# Substitutions in a minibinder against a Hymenobacter receiver domain protein

The target was a response regulator receiver domain-containing protein from Hymenobacter.

Target sequence: MLKERHKIFVVDDDPFCLKLMENALRINGFEDVHSFESGATCLNALIEEPDIIFLDQVMDSVSGTDTLKAIKRFNPDIYVVFVSGQQQVEVAVESLKYGAFDYIVKDEQLTSKIGAVLAKILVVRTMLARQKPPRSSRLLSFFNLLSFTFTFLGGLSLFSH

Starting binder sequence: MSNFSKKDKAKIRKTAEDLYLEMMKKLMKMFEKAEDSGGDPDDDEEFDIMKRQVQIRLFTNKAWLEDL

Here is the predicted structure of the unmutated complex.
Amino acid sequence: MLKERHKIFVVDDDPFCLKLMENALRINGFEDVHSFESGATCLNALIEEPDIIFLDQVMDSVSGTDTLKAIKRFNPDIYVVFVSGQQQVEVAVESLKYGAFDYIVKDEQLTSKIGAVLAKILVVRTMLARQKPPRSSRLLSFFNLLSFTFTFLGGLSLFSH
Amino acid sequence: MSNFSKKDKAKIRKTAEDLYLEMMKKLMKMFEKAEDSGGDPDDDEEFDIMKRQVQIRLFTNKAWLEDL
Repeated sequence: MLKERHKIFVVDDDPFCLKLMENALRINGFEDVHSFESGATCLNALIEEPDIIFLDQVMDSVSGTDTLKAIKRFNPDIYVVFVSGQQQVEVAVESLKYGAFDYIVKDEQLTSKIGAVLAKILVVRTMLARQKPPRSSRLLSFFNLLSFTFTFLGGLSLFSH
Repeated sequence: MSNFSKKDKAKIRKTAEDLYLEMMKKLMKMFEKAEDSGGDPDDDEEFDIMKRQVQIRLFTNKAWLEDL
């Protein structure tokens, strides 16, 4: 219920792409958007505590992957979504390995794709807020995590590929 | 995500699932170490960070599966 108050960073070394992303975010109702033309300037601004970062995969100086790693070292709770001009499974796999929440391709459906991933992030943040245990309840918090694991991975029949 | 082939989607799904299981295994080992040494895992910043990352990965995997 504070979804429009999320602080969002957009990182892309192409100013045209930054404008496309800004417009897509505005259409989806997000107004607190800050744009950066490099991974380095984004990293220098992390003290502003963004909630979500849309990160271009291909940049000339610091790669999107290296920037993702640095973001996660700074604050692993920041949701990072890779954005790419082309679809590459190797990049998607690499992004998952280093903690990206999702991977989207810049195409004609960019605005709807951004809306979909933002909706997923908001759901996850809401669910995590409801699951946050008291600080002194280590057993309860671990039990809750195991319970969720059984929900998504438990029972061989629930996990057919 | 919908632009990937069936083969590529399967590779992404397997990667996400394997990653979650590896992270959960690491978290369980960290929990066991803290109990053996008498420490409180909830007071350990590394443990708390890993626990939150496991939670985020679990729900992230759910979101990816819904797209695949």

All structures, and all judgments of whether a change helped, hurt or preserved binding, were computed rather than measured.

## Design 1: D8N, L19F and R52L

With D8N, L19F and R52L, predicted affinity decreased sharply. In the starting binder, D8 on helix 1 rested against target V89, L19 grazed target L96 and K97, and R52 on helix 2 formed a salt bridge with target D77. The variant could not be placed reliably, so no new contacts were available to explain the loss. The starting sequence remained the template, meaning the best design so far and the basis for the next.

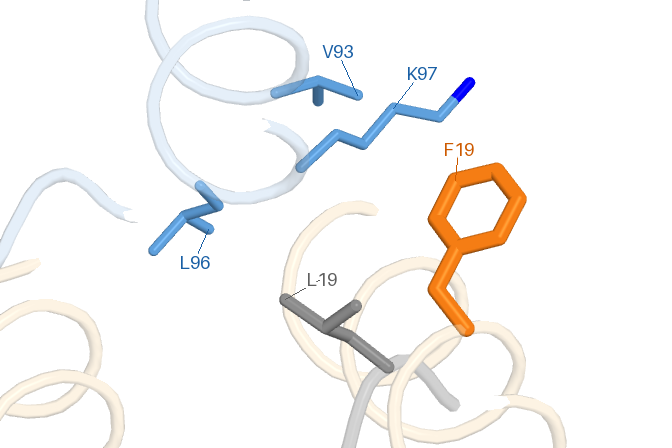
L19F beside target V93, L96 and K97, with the variant overlaid on the earlier pose, the old side chain gray, the new one orange and target residues blue. Here and below, any dashes link polar atoms that lie close in one sampled model; the text goes by what most predictions agree on, which may be fewer bonds.

## Design 2: K51R, Q55L and I56L

K51R, Q55L and I56L, all on helix 2, were predicted to strengthen binding. R51 kept the lysine's hydrogen bond to target S141 and added others to the S141 backbone and N144. Like the glutamine, L55 touched target L128 and L145, but it also reached Q131 and F148. Position 56 moved from target L128 to Y79. Leucine plausibly suited the largely nonpolar patch around position 55 better than an amide did, although no substitution was isolated. This design became the template.

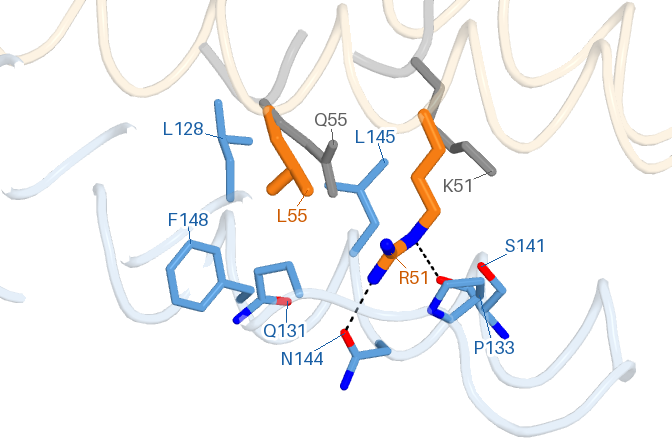
K51R and Q55L among target L128, Q131, S141, N144, L145 and F148.

## Design 3: D48W, R57H and F59Y

Combining D48W, R57H and F59Y on helix 2 decreased predicted affinity. W48 settled against target P133, which aspartate had only brushed. The shorter H57 lost the arginine's hydrogen bond to the target L96 backbone. Y59 retained target V124, M127, L128 and F148 but not F152. Either the missing bond or a hydroxyl in nonpolar surroundings could have been costly.

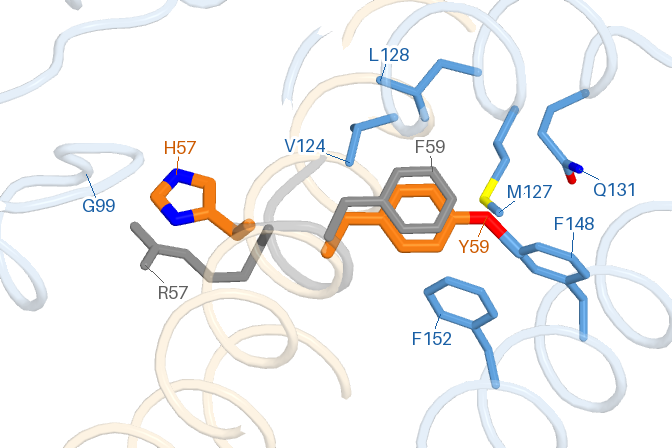
F59Y and R57H with target G99, V124, M127, L128, F148 and F152.

## Design 4: R52Q and F59L

Predicted affinity increased with R52Q and F59L. Position 52 exchanged its salt bridge to target D77 for a hydrogen bond to the target L128 backbone. L59 stayed against target V124, M127, L128 and F148 while giving up F152. Apparently neither the salt bridge nor the aromatic ring was essential, though the gain could not be divided between the substitutions. Both were carried forward.

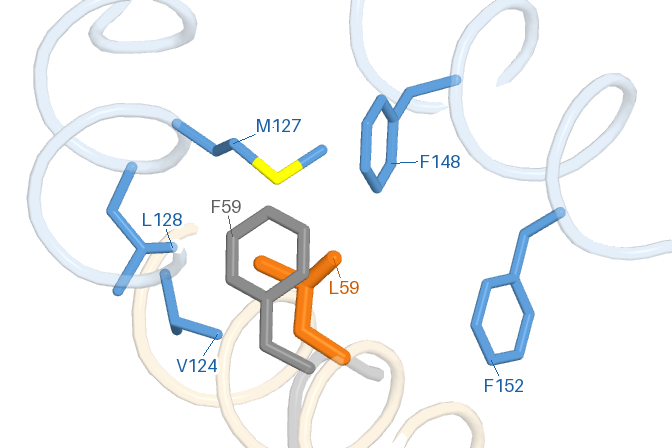
F59L among target V124, M127, L128, F148 and F152.

## Design 5: N3G, D40E and I49K

N3G, D40E and I49K left predicted affinity about the same. In the binder's N-terminal loop, G3 lost the backbone hydrogen bond that N3 had made to target Q87. Loop position 40 only skimmed target R138 with either acid, and position 49 on helix 2 had no lasting target contact before or after. These sites seemed peripheral, and the template was kept.

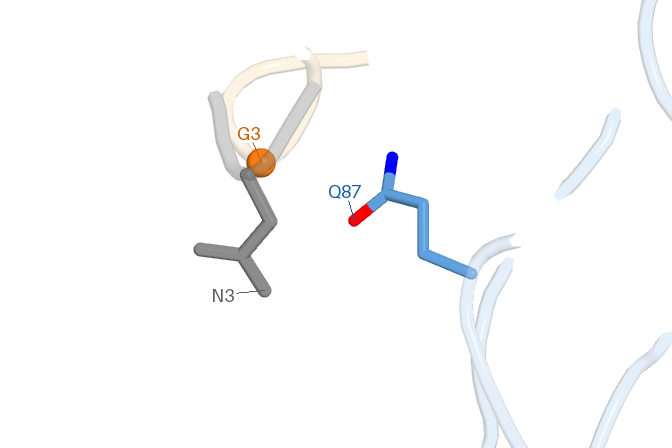
N3G next to target Q87.

## Design 6: N3G and D48V

Pairing N3G with D48V was predicted to make little difference to binding. The hydrogen bond to target Q87 disappeared again, and V48 lost the aspartate's contact with target P133. Elsewhere, binder F31 gained contacts with target S141 and L145, while binder D44 lost a salt bridge to target R138. These changes may have been minor or may have cancelled. The template stayed as it was.

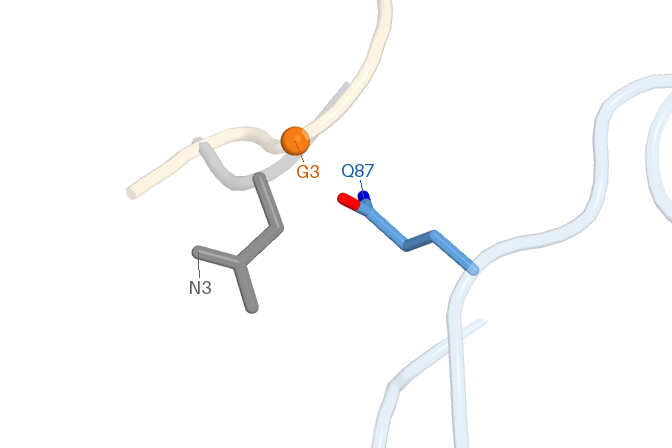
N3G and the neighboring target residue Q87.

## Design 7: N3G, M23F and D48V

Together, N3G, M23F and D48V increased predicted affinity. Only M23F distinguished this sequence from design 6, which pointed to it as the source of the gain in this background. Yet neither methionine nor phenylalanine at this helix 1 position held a target contact, so direct contacts did not explain the result.

The ring may have improved packing within the binder and thereby positioned other residues. Binder F31 gained contact with target L145, and binder D42 and R57 gained hydrogen bonds to target S141 and the L96 backbone, respectively. All three substitutions entered the template.

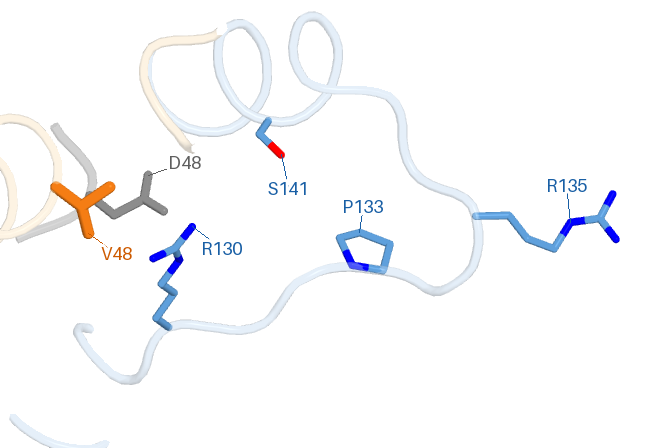
D48V with target R130, P133, R135 and S141.

## Design 8: R51V, Q52F and R57D

R51V, Q52F and R57D were predicted to weaken binding greatly. In the template, R51 lay against target L145, Q52 bonded to the target L128 backbone, and R57 bonded to the backbone of target L96 and K97. No dependable model of the new complex emerged. Neither phenylalanine nor a charged aspartate can donate side-chain hydrogen bonds to backbone carbonyls, which offered one possible explanation.

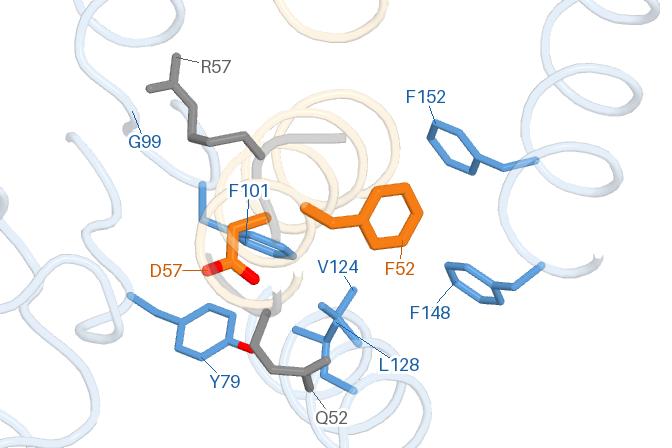
Q52F and R57D, overlaid on the earlier pose, with target Y79, G99, F101, V124 and L128.

## Design 9: K11M, Q52S and L58F

Predicted affinity decreased with K11M, Q52S and L58F. On helix 1, M11 still touched target V89 but had no charge to maintain the salt bridge with E90. S52 hardly reached target L128 and lost the backbone hydrogen bond. On helix 2, F58 met target L146, whereas the template's leucine had no regular partner. The binder also shifted on the target, and its new packing apparently did not repay the lost interactions.

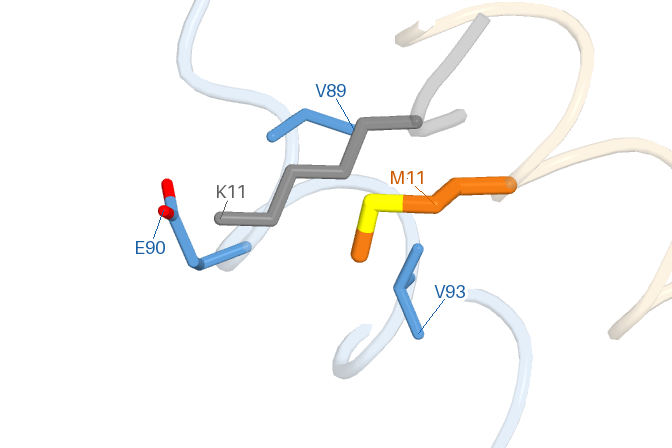
K11M beside target V89, E90 and V93.

## Design 10: F4K, M24K and L58I

A large decrease in predicted affinity followed F4K, M24K and L58I. From the N-terminal loop, F4 had nestled among target Q87, Q88, V89, A92 and Y103, and K4 held none of these contacts. K24 on helix 1 lost the methionine's packing against target T149, position 58 remained without a stable partner, and the binder moved. Replacing a well-packed ring with a flexible, charged chain was a likely contributor.

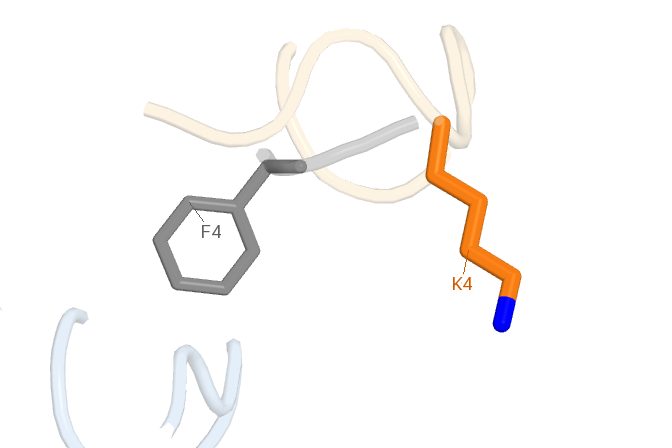
F4K, with the old binder overlaid on the new pose and no target residue near enough to draw.

## Design 11: L19V and A63L

The pair L19V and A63L was predicted to weaken binding. L19 had leaned on target L96, which the shorter valine only grazed. On helix 2, L63 reached target F101, a contact that alanine had lacked. Valine's shorter reach and lower helix propensity might have outweighed this addition, although the larger residue at 63 could also have been unfavorable.

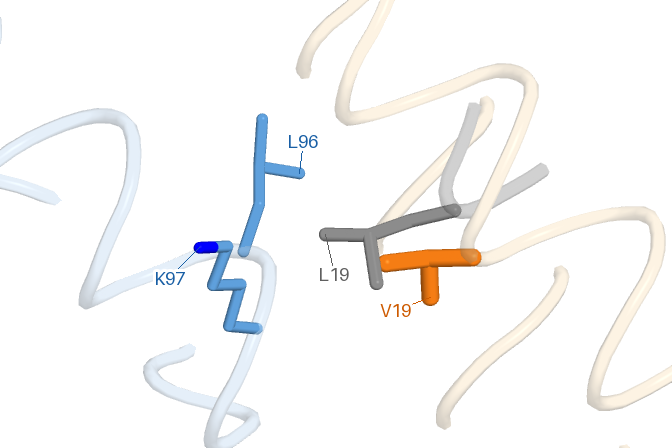
L19V near target L96 and K97.

## Design 12: L19V and D42E

When L19V was combined with D42E, predicted affinity decreased steeply. V19 rested on target K97 instead of L96. In the loop between the binder's helices, E42 lay against target R138 and lost the aspartate's hydrogen bond to S141. A second loss with V19 added to the suspicion that leucine fitted better, but the contacts did not clearly explain why this loss was larger.

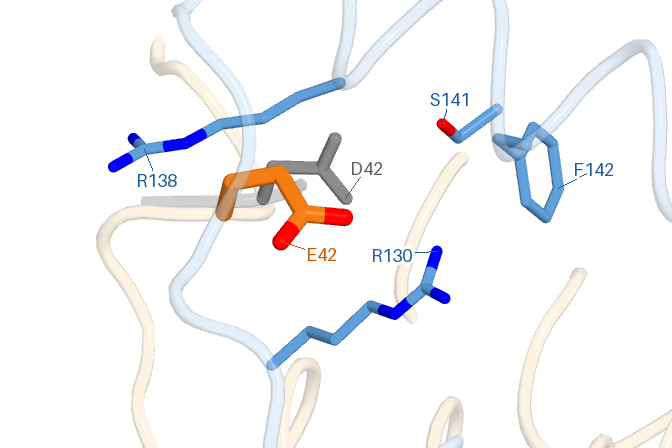
D42E with target R130, R138, S141 and F142.

## Design 13: F4Q, E17R and L65W

F4Q, E17R and L65W were predicted to weaken binding severely. The substitutions removed the F4 ring from its site around target V89 and Y103, reversed a helix 1 charge near target S160, and enlarged a helix 2 residue that touched target L156. The variant's placement was too uncertain to interpret. As in design 10, the outcome was consistent with a need for F4 without proving it.

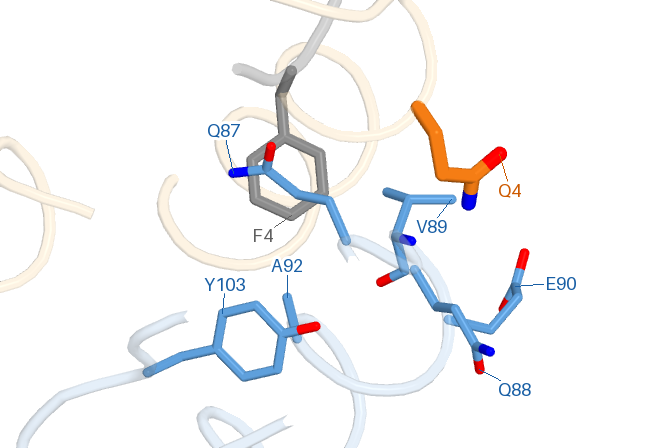
F4Q, overlaid on the earlier pose, among target Q87, Q88, V89, A92 and Y103.

## Design 14: L58V, N61F and W64F

The helix 2 substitutions L58V, N61F and W64F decreased predicted affinity. V58 gained contacts with target T149 and L153, and F61 pressed against target L96, which asparagine had scarcely reached. F64 preserved much of the tryptophan's packing, including target A92, L96 and Y103, but lost its hydrogen bonds to the A100 and F101 backbone. Phenylalanine lacks the indole NH, and extra nonpolar contact may have been a poor replacement for it.

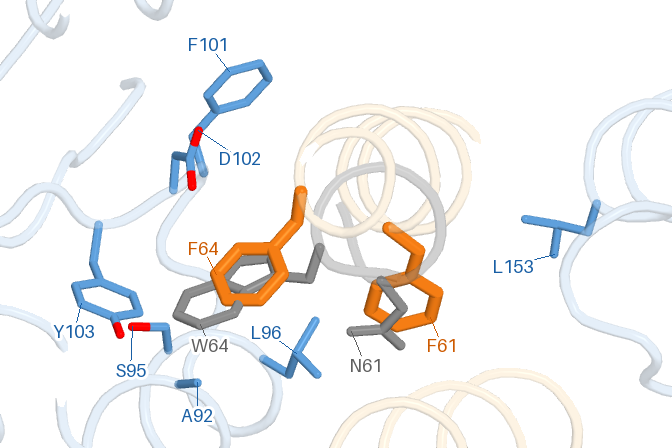
W64F and N61F with target A92, S95, L96, F101, D102 and Y103.

## Design 15: M1Q, G3T and R51W

Binding was predicted to weaken with M1Q, G3T and R51W. Q1 lost the methionine's marginal contacts, while T3 restored hydrogen bonding to target Q87. W51 left the arginine's partner, target L145, for K132, P133, P134 and F142. The binder shifted, separating its F31 from target F142 and L145 and its Y20 from target L153. The bulky tryptophan may have favored a position that suited the rest of the interface less well.

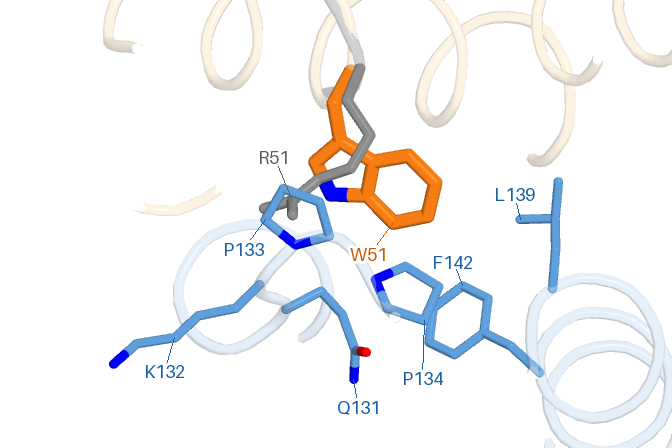
R51W with target K132, P133, P134 and F142, the old binder overlaid on the new pose.

## Design 16: M24E and K29E

Predicted affinity was essentially unchanged by M24E and K29E on helix 1. E24 gave up the methionine's contact with target T149, and position 29 had no persistent target contact in either form. Binder F31, D42 and L55 also lost their respective contacts with target L145, S141 and F148. Those interactions therefore seemed dispensable here, a reason for caution in blaming them for earlier losses. The template was retained.

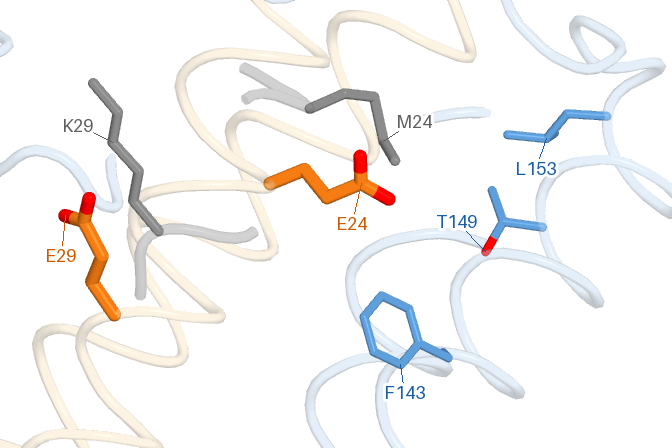
M24E and K29E with target F143, T149 and L153.

## Design 17: L55I and L58F

L55I and L58F greatly decreased predicted affinity. I55 kept target L128 and L145 but lost F148, while F58 gained a contact with target T149. Design 16 had tolerated losing the same F148 contact, so that alone was an unconvincing cause. Isoleucine's branching near the backbone might have fitted poorly, or the ring at 58, also present in design 9, might have crowded the interface.

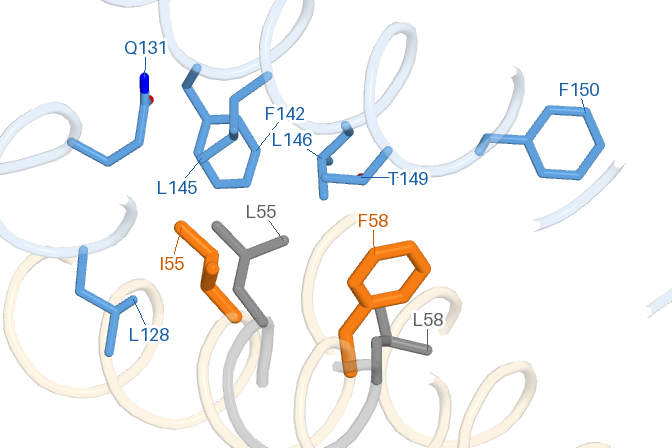
L55I and L58F among target L128, L145, L146, T149 and F150.

## Design 18: K11P, Q52M and L65R

With K11P, Q52M and L65R, binding was predicted to become far weaker. In the template, K11 paired with target E90, Q52 bonded to the target L128 backbone, and L65 touched target L156. The variant had no trustworthy placement, leaving only chemical inference. Proline could have disrupted helix 1, methionine lacked the glutamine's amide, and arginine introduced charge at a nonpolar contact.

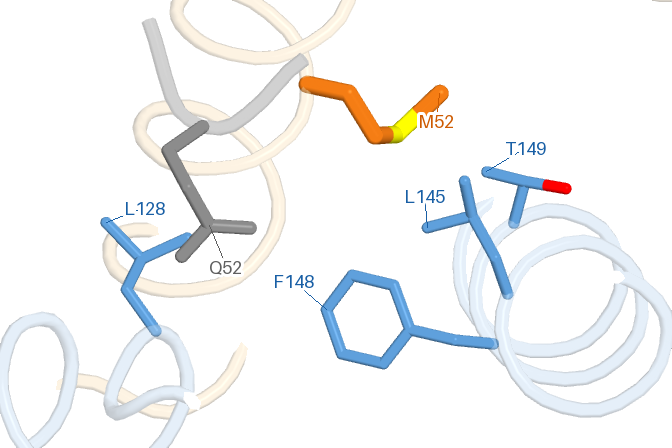
Q52M, overlaid on the earlier pose, with target L128, L145, F148 and T149.

## Design 19: K6E and E22K

The charge reversals K6E and E22K roughly preserved predicted affinity. Neither helix 1 position engaged the target consistently before or after, which probably accounted for the tolerance. Binder L59 lost a contact with target F152 at no evident cost. Neither substitution was carried forward.

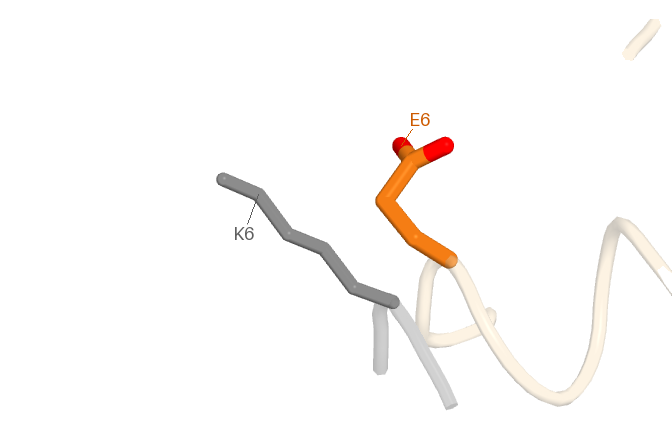
K6E, with no target residue close enough to be shown.

## The final design

Design 7 was the best overall, with predicted affinity far above that of the starting binder and a confidently modelled interface. It carried N3G, M23F, D48V, K51R, R52Q, Q55L, I56L and F59L.

Final binder sequence: MSGFSKKDKAKIRKTAEDLYLEFMKKLMKMFEKAEDSGGDPDDDEEFVIMRQQVLLRLLTNKAWLEDL

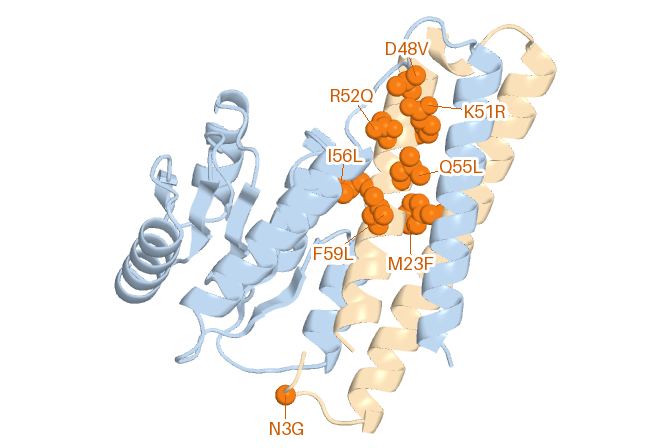
The final complex, with the target pale blue, the binder pale orange and side chains that differ from the start as orange spheres.

## What this target wants from a binder

The predictions favored a nonpolar face on helix 2, with leucines at 55, 56 and 59 covering target Y79, V124, L128, L145, F148 and F152. Binder F4, L19 and W64 covered a second patch around target V89, A92, L96 and Y103. Away from the interface, phenylalanine was preferred to methionine at binder position 23.

The favored polar contacts were largely with the target's backbone: binder Q52 to L128, R57 to L96 and K97, and W64 to A100 and F101. Binder K11 added a salt bridge to target E90. Because substitutions came in groups, most of these preferences remained inferences.

The predictions argued against polar replacements for binder F4, valine at 19, isoleucine at 55, bulky rings at 51 or 58, and removal of the hydrogen bonds to the target's backbone. Binder positions 6, 22, 29 and 49 tolerated changes in charge, making them the most promising places to adjust surface properties while preserving predicted affinity.